# Designing a nanobody against an FMN reductase-like protein

The target is an NADPH-dependent FMN reductase-like domain-containing protein from Coriobacteriales.

Target sequence: MCKANGTKEAIATKADEGATDARKKLLFIVGSLRAGSFNRVLADYAAHVVGDRAQVDYLDYSDVPFMDEDIEFPAPASVERMRRQVDEADGVWIFTPEYNFSYPAALKNVLDWLSRPQVAGDHDAAVSLTDMPVAISGAGGKNACANVRRQLVDLLNYVEATVVGGEGEGFVLPAAAWTEGVYEAPEWDKTRIAMQAEDLLAATER

Starting nanobody, numbered sequentially along the chain: DVQLQASGGGSVQAGGSLRLSCVASQNLDSKSVSGWYRQVPGSQRERVALIDDEYTDYAGSVEGRFTISRDNAKNSIYLQMNNLKPEDSAVYYCRAVSSGTYWGQGTQVTVSS

This is the structural model for those sequences.
């Protein structure tokens, strides 16, 4: 009747831990914080397409202060939280508008913090984005966010992230988005998001 | 199940042209998306061009030099590559999305100075 108590739960815990972490984690970064962000609409659709194939979370950065070397060490709590979200992710997907041919200021601030050394004087250490698979999407005007997407590739290569798909995909918002505030993505856009999701997921398995 | 066969790669001097072809084993839905990707060893595949029945899109590095087209009657996808540069050297893969996503096996393009 007595079972072998002290069944190797510690050993089973190690094996269970490896088995229970089979699903990858994707972190979505939406470069516009405004309510009704069209890039948030794309991100929500991408999360739907990903479905149960990965855990999807959104970067929480609304309370991250402007990057300032006077507050860099020790880092603000919001910066540490943001870095932890990135460190725990297996892949990152950026959805951003283009403001004035470049990054939105809030997104650039996120990227500025994420490119800084985490330990004072340790400029050679890997940063949170090093070796991270990153996909890029941008919804905007007729240039399809081409400038910010290209700038993201340059920045991501500099921090030695793994850029998936090059400059990624640009999405031209239809007239109804500008006049009525409604973005219903056409099949061309939906299919390209699905293609990016497939490629990012594949890159996380490497 | 769709099988894709890519061809047309080769060696060319900078400034030259090549035309890549990709033949699908069965008819592709005209509303499906087809494309060309390229990969340099040690890097991820990057998108070069996409096409459907209404739209095309190009990577910024090839815009104005490369033209994607397809002929649905021949189940074929093409990439005309003009004014080739050494940085265009890569294995080129065609891709088609219909009931699933399918890849060709690649064709090598080598551009010498």
């Amino acid at each position: 009747m007595c079972k072998a108590n002290g069944t190797k739960e510690a050993i089973a815990t190690k094996a269970d831990e490896g088995a229970t972490d089979a699903r990858k984690k994707l972190l979505f970064i939406v470069g516009s914080l405004r309510a009704g962000s069209f890039n948030r609409v794309l991100a929500d659709y991408a999360a739907h397409v990903v479905g149960d194939r990965a855990q999807v979370d959104y970067l929480d950065y609304s309370d991250v202060p402007f990057m300032d070397e006077d507050i860099e060490f020790p880092a603000p709590a919001s910066v540490e939280r943001m870095r932890r979200q990135v460190d725990e992710a297996d892949g990152v997907w950026i959805f951003t508008p283009e403001y004035n041919f470049s990054y939105p200021a809030a997104l650039k601030n996120v990227l500025d913090w994420l490119s800084r050394p985490q330990v004072a004087g340790d400029h050679d250490a890997a940063v949170s984005l090093t070796d991270m698979p990153v996909a890029i999407s941008g919804a905007g005007g007729k240039n399809a966010c081409a400038n910010v997407r290209r700038q993201l590739v340059d920045l991501l290569n500099y921090v030695e992230a793994t850029v998936v798909g090059g400059e990624g995909e640009g999405f031209v918002l239809p007239a109804a988005a500008w006049t009525e505030g409604v973005y219903e993505a056409p099949e061309w856009d939906k299919t390209r998001i699905a293609m990016q999701a497939e490629d990012l997921l594949a890159a996380t398995e490497r | 199940d769709v099988q894709l066969q890519a061809s047309g790669g080769g060696s060319v001097q900078a400034g030259g042209s090549l035309r890549l072809s990709c033949v699908a084993s069965q008819n592709l839905d005209s509303k499906s998306v087809s494309g060309w990707y390229r990969q340099v060893p040690g890097s991820q595949r990057e998108r070069v061009a996409l096409i459907d029945d209404e739209y095309t899109d190009y990577a910024g590095s090839v815009e104005g030099r490369f033209t994607i087209s397809r002929d649905n009657a021949k189940n074929s996808i093409y990439l005309q590559m003009n004014n080739l540069k050494p940085e265009d050297s890569a294995v080129y893969y065609c891709r088609a999305v219909s009931s699933g996503t399918y890849w060709g096996q690649g064709t090598q393009v080598t551009v010498s100075s």

All structures and outcomes described here are predicted by modelling, and none has been checked by experiment.

## CDR1, CDR3 and the target helix

What happens when the binder's valine 33 is changed to alanine?

Result: The substitution is expected to hurt greatly. In the starting design, which is the template (the best design so far), Val33 of CDR1 rests against Trp188, Thr191 and Met195 on one face of a target helix. With alanine, no reliable complex is predicted. A lone methyl group probably cannot fill this largely nonpolar space.

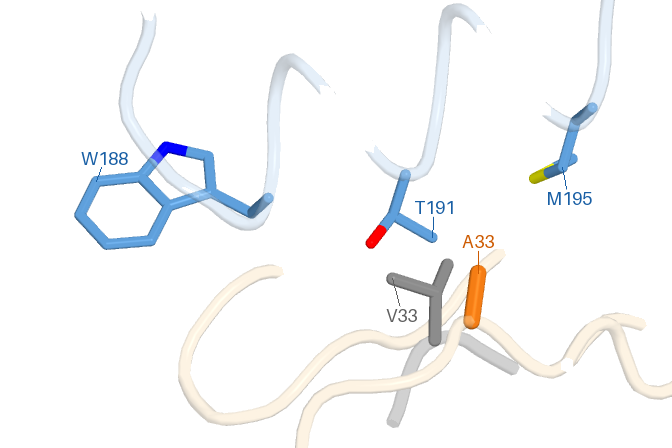
Valine 33 to alanine beside target Trp188, Thr191 and Met195, with the old side chain gray, the new one orange and the target's residues blue. In every panel, a dashed line is a polar contact in that particular model; the description keeps to bonds found in a majority of the models.

How does the binder respond to changing arginine 95 to histidine?

Result: This should hurt badly. Arg95, in CDR3, lies against the target's Met195 and forms salt bridges with its Glu198 and Asp199. The histidine variant finds no convincing binding position. Histidine is shorter and mostly uncharged, so it is likely a poor partner for those carboxylates.

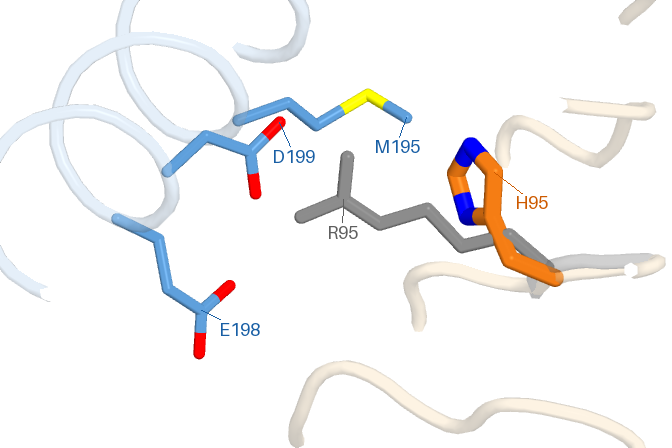
Arginine 95 to histidine, overlaid on the template's pose, with target Met195, Glu198 and Asp199.

And what about arginine 95 to tyrosine?

Result: Again, the change is expected to hurt severely. No dependable pose emerges. Tyrosine has more reach than histidine and could in principle lie against the target's Met195, but it cannot form a salt bridge. Both variants suggest that positive charge matters here.

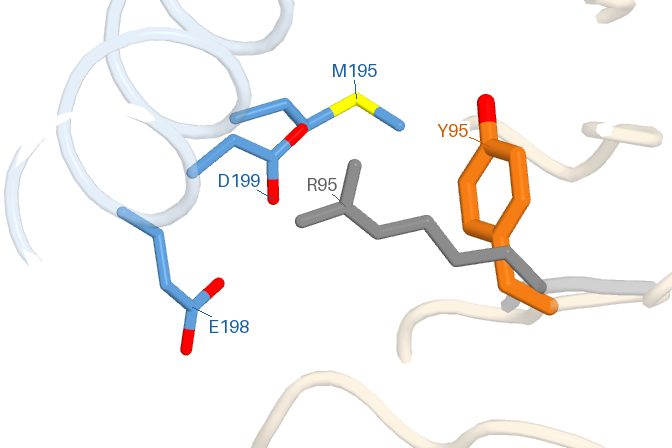
Arginine 95 to tyrosine, overlaid on the template's pose, with target Met195, Glu198 and Asp199.

Further along CDR3, what comes of changing threonine 101 to arginine?

Result: The prediction is that it hurts a great deal. Thr101 sits against the target's Glu198, so a positive side chain seems a natural match, yet the variant cannot be placed with confidence. The contacts do not explain why. A nearby opposite charge is evidently no guarantee of a useful pairing.

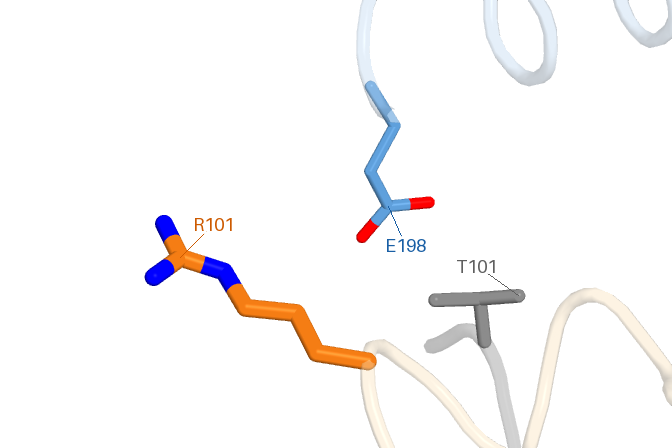
Threonine 101 to arginine, overlaid on the template's pose, with target Glu198.

## CDR2, CDR3 and the surface around target Trp188

In CDR2, what is the effect of aspartate 52 to serine?

Result: It is expected to hurt considerably. Asp52 lies against the target's Trp188, which the smaller serine only grazes. The binder's Asp57 gains contact with that ring and a salt bridge to target Arg192. However, framework residues Arg45 and Arg47 lose their hydrogen bonds to the target backbone at Gly165 and Gly168, respectively. The binder appears to shift, giving up more than it gains.

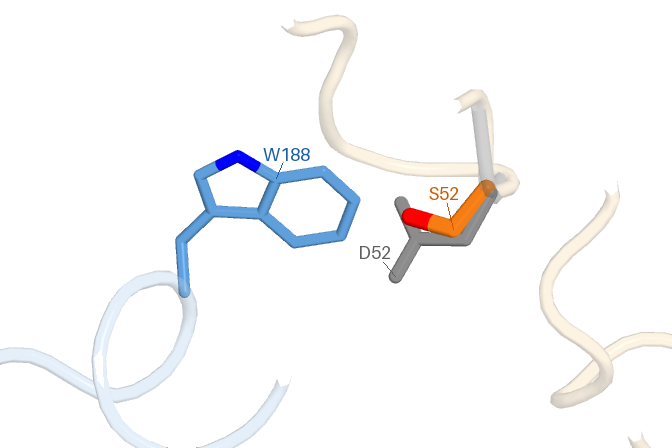
Aspartate 52 to serine beside target Trp188, with the template overlaid on the variant's pose.

What if leucine 50 to asparagine is combined with valine 97 to isoleucine?

Result: Together they are predicted to hurt sharply. In the template, Leu50 contacts the target's Trp188, Arg192 and Met195, and Val97 also touches Met195. The variant has no trustworthy pose. A polar amide may suit the surface beside Leu50 poorly, but the extra bulk at 97 could also be responsible.

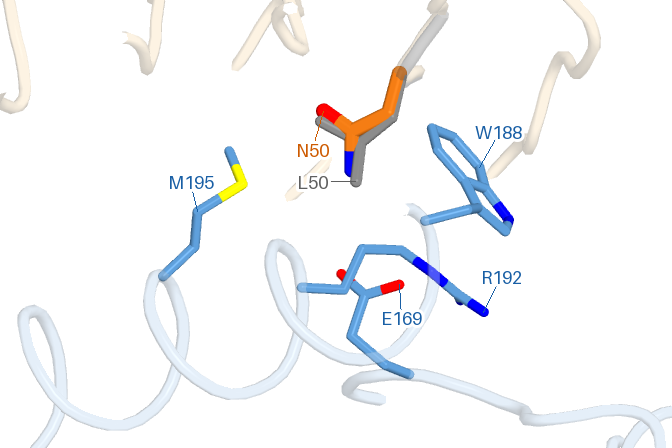
Leucine 50 to asparagine, overlaid on the template's pose, with target Glu169, Trp188, Arg192 and Met195.

How does the design fare with isoleucine 51 to phenylalanine and tyrosine 55 to phenylalanine?

Result: The pair is expected to hurt markedly. Locally, little changes: position 51 still only brushes the target's Trp188, and Phe55 leans on it as Tyr55 does. Elsewhere, the binder's Val33 loses contact with target Met195, and its Arg45 loses the backbone hydrogen bond to target Gly165. A bulky ring at 51 might disturb the binder's own packing, although the missing hydroxyl at 55 cannot be ruled out.

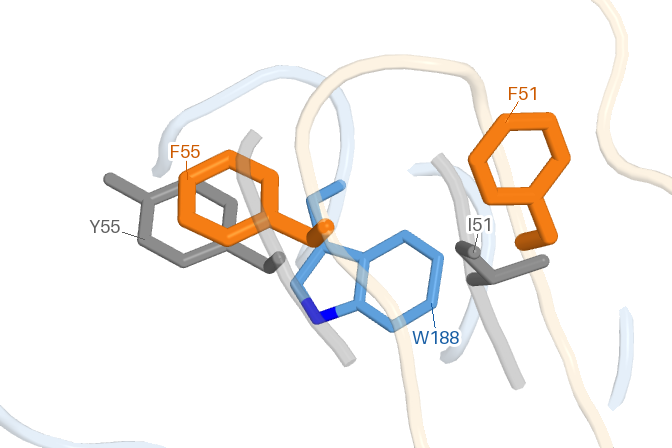
Isoleucine 51 to phenylalanine and tyrosine 55 to phenylalanine, with target Trp188.

What follows from aspartate 57 to proline together with threonine 101 to isoleucine?

Result: This combination should hurt heavily. Asp57 sits close to the target's Glu169, an apparently unfavorable pairing of negative charges, while Thr101 touches target Glu198. Although proline removes that charge, no credible complex is predicted. Proline may strain the backbone, and isoleucine offers a carboxylate no polar partner, but their effects cannot be separated.

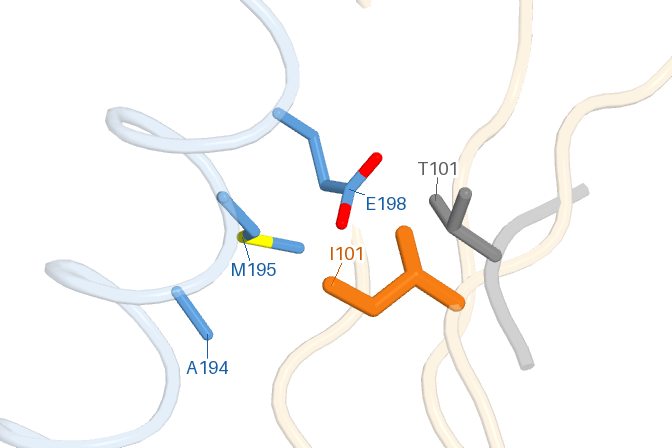
Threonine 101 to isoleucine, with target Ala194, Met195 and Glu198.

What do aspartate 52 to asparagine and threonine 101 to asparagine do together?

Result: They are expected to help. Asn52 keeps the contact with the target's Trp188, preserving the shape of aspartate without its charge. Asn101 no longer touches the target consistently, and the binder's Arg95 loses its salt bridge to Glu198 while keeping the one to Asp199. The contacts do not account for the gain. Shedding a negative charge beside an aromatic ring may be useful, but neither substitution can be credited alone. This variant, with both asparagines, becomes the template.

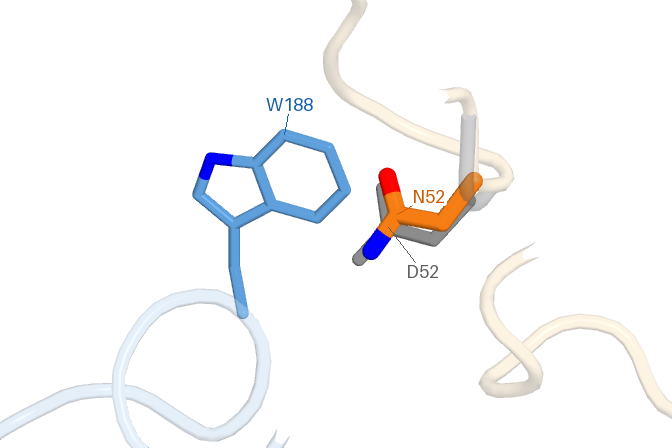
Aspartate 52 to asparagine, with target Trp188.

On this template, what is the effect of isoleucine 51 to glutamine with valine 97 to leucine?

Result: The two are predicted to hurt substantially. Gln51, like isoleucine, scarcely reaches the target's Trp188, and Leu97 simply keeps valine's contact with Met195. The binder's Asp57 gains a hydrogen bond to Trp188, and its Arg47 settles against target Glu169, but Arg47 loses its hydrogen bonds to the target backbone at Gly165 and Gly168. A weaker framework grip may explain the outcome, whichever substitution causes it.

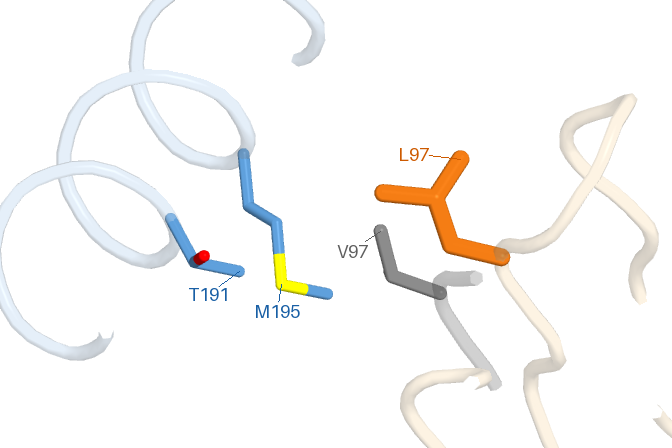
Valine 97 to leucine, with target Thr191 and Met195.

How about tyrosine 55 to arginine with aspartate 57 to glutamine?

Result: This is expected to hurt. Arg55 maintains contact with the target's Trp188, and Gln57 joins it there, ending the charge conflict with Glu169. In CDR3, Arg95 gains a hydrogen bond to the backbone of target Met195, and Asn101 touches target Glu198. Yet the framework loses its backbone hydrogen bonds from Arg45 and Arg47 to target Gly165, and from Gly60 to target Glu167. Gains on the helix seem not to repay losses along this loop.

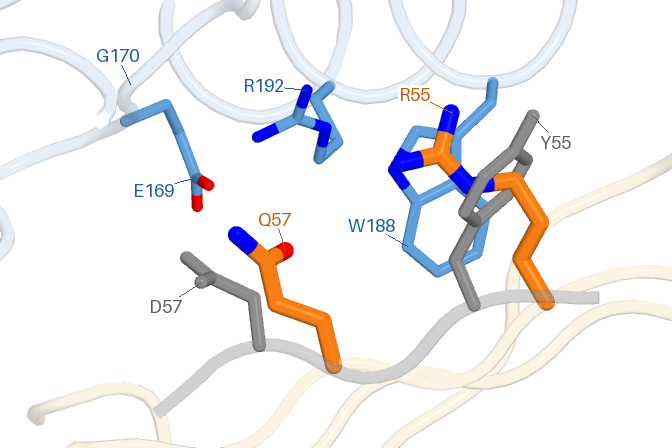
Tyrosine 55 to arginine and aspartate 57 to glutamine, with target Glu169, Gly170, Trp188 and Arg192.

What happens with leucine 50 to methionine and asparagine 52 to isoleucine?

Result: The modelling says they hurt greatly. Both original residues lie against the target's Trp188, and Leu50 also reaches Arg192 and Met195. The replacements are hydrophobic, yet the variant has no reliable pose. Shape may be the issue, since methionine is longer and more flexible than leucine, and isoleucine branches closer to the backbone than asparagine.

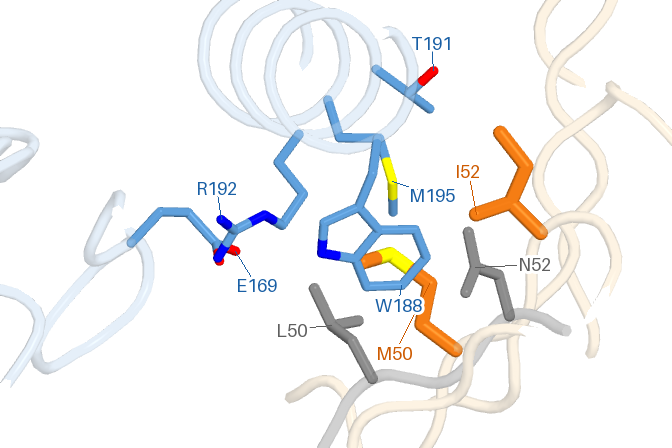
Leucine 50 to methionine and asparagine 52 to isoleucine, with target Glu169, Trp188, Thr191, Arg192 and Met195.

And leucine 50 to aspartate, paired with aspartate 57 to asparagine?

Result: A large effect is expected, and it hurts. The pair moves a negative charge from beside the target's Glu169 to the spot where Leu50 meets Trp188, Arg192 and Met195. No convincing complex forms in the prediction. Burying a carboxylate there is plausibly costly even with an arginine nearby, though Asn57 may contribute.

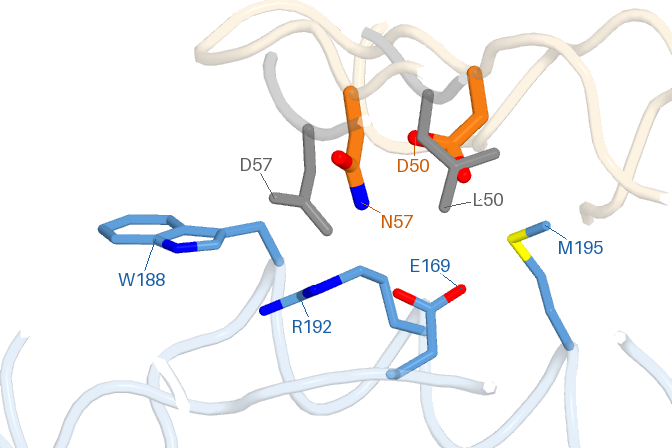
Leucine 50 to aspartate and aspartate 57 to asparagine, with target Glu169, Trp188, Arg192 and Met195.

## The surface around target Met195

With Asn52 and Asn101 in place, what does arginine 95 to tyrosine do?

Result: It is still expected to hurt badly. In this template, Arg95 contacts the target's Met195 and pairs with Asp199 alone. Tyrosine again leaves the binder without a dependable pose, suggesting that the Asp199 salt bridge matters more than the dispensable one to Glu198.

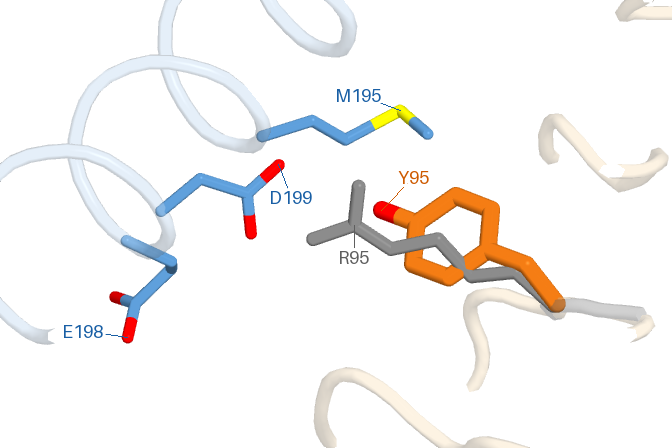
Arginine 95 to tyrosine, overlaid on the current template's pose, with target Met195, Glu198 and Asp199.

What is the consequence of valine 33 to threonine?

Result: This substitution should hurt severely. Threonine has nearly the shape of valine, but puts a hydroxyl in place of a methyl group among the target's Trp188, Thr191 and Met195. The variant cannot be positioned reliably. Taken with alanine, this suggests that the site needs both valine's volume and its nonpolar character.

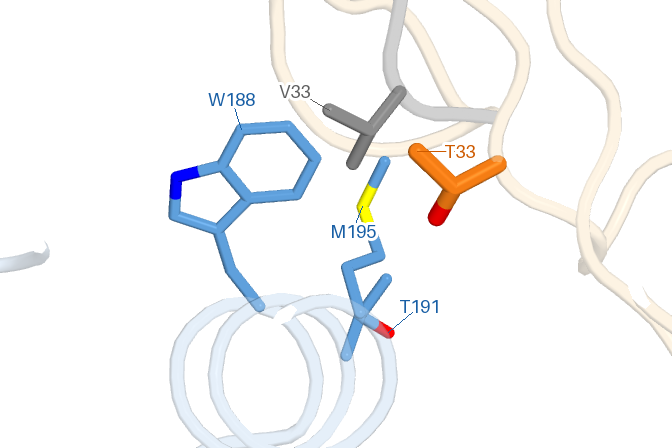
Valine 33 to threonine, with target Trp188, Thr191 and Met195.

What about valine 97 to tyrosine?

Result: Tyrosine is expected to help. Where Val97 touches only the target's Met195, Tyr97 extends across Thr191, Ala194 and Met195. The binder's Arg95 also gains a hydrogen bond to the Met195 backbone. A broad ring probably covers this helical face better than a small aliphatic side chain. The earlier isoleucine and leucine came with other substitutions, so they offer no clean comparison. Tyr97 joins the template.

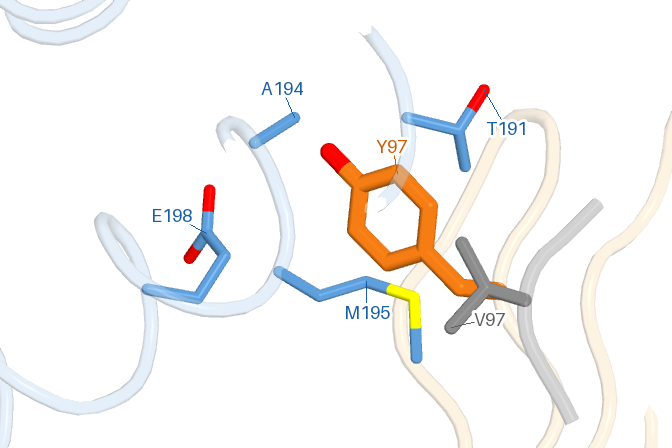
Valine 97 to tyrosine, with target Thr191, Ala194, Met195 and Glu198.

## CDR2 beside target Glu169 and Trp188

How does this template take leucine 50 to phenylalanine with aspartate 57 to glutamine?

Result: The combination is predicted to hurt considerably. Leu50 now contacts the target's Trp188 and Arg192, and phenylalanine adds Glu169 and Met195. Gln57 removes the like-charge pairing with Glu169 but hardly touches the target. Meanwhile, the binder's Arg47 and Arg95 lose their hydrogen bonds to the target backbone at Gly165 and Met195, respectively. The larger ring may wedge the partners apart, although Gln57 could share the blame.

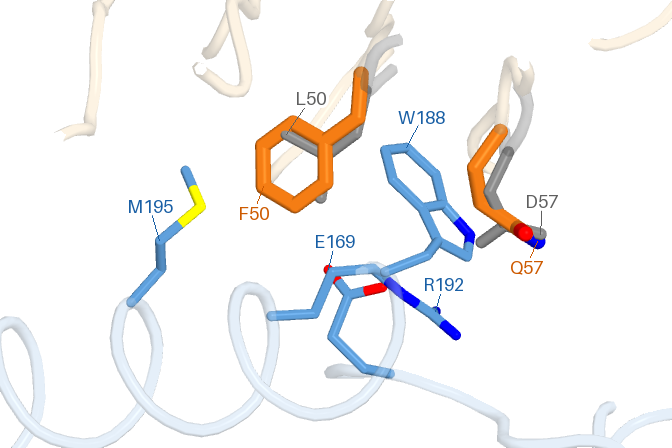
Leucine 50 to phenylalanine and aspartate 57 to glutamine, with target Glu169, Trp188, Arg192 and Met195.

What does tyrosine 55 to isoleucine do?

Result: It is expected to make little difference. Ile55 rests against the target's Trp188 as tyrosine does, so neither the ring nor the hydroxyl appears essential in this template. Tyr55 is retained.

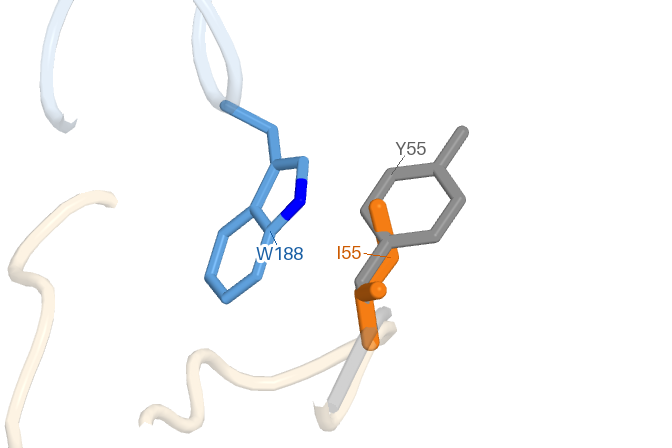
Tyrosine 55 to isoleucine, with target Trp188.

## What the target wants from a binder

The best design carries aspartate 52 to asparagine, valine 97 to tyrosine and threonine 101 to asparagine. It is predicted to be far better than the start, with a confidently modelled interface.

Final sequence: DVQLQASGGGSVQAGGSLRLSCVASQNLDSKSVSGWYRQVPGSQRERVALINDEYTDYAGSVEGRFTISRDNAKNSIYLQMNNLKPEDSAVYYCRAYSSGNYWGQGTQVTVSS

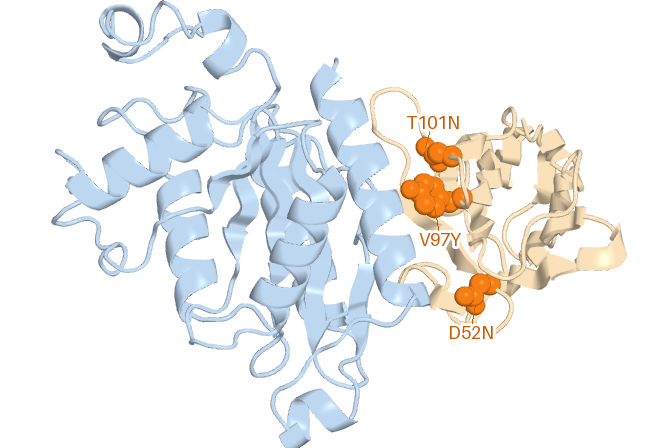
The final complex, with the target pale blue, the binder pale orange and the side chains that differ from the start as orange spheres.

The predictions favor close-fitting coverage of the target helix from Trp188 to Met195. On the binder, that means nonpolar valine at 33, broad tyrosine at 97 and probably leucine at 50, although Leu50 is never replaced alone. Position 55 accepts tyrosine or isoleucine against Trp188. Asparagine is favored at 52 and 101 as a pair, and position 95 calls for a long, positive arginine that reaches the target's Asp199.

The predictions also favor preserving the framework's hold on the target loop and adjoining strand. The binder's Arg45, Arg47 and Gly60 hydrogen-bond with Gly165, Glu167 and Gly168, its Arg47 forms a salt bridge with Glu169, and its Gln44 contacts Thr162, Val163 and Arg206.

The changes to avoid are a smaller or polar residue at binder position 33, serine at 52, loss of the charge at 95 and arginine at 101. Replacing Ile51 or Asp57 deserves caution, since every such variant fares worse, though always alongside another substitution. Above all, the predictions discourage new contacts that come at the cost of hydrogen bonds to the target's loop.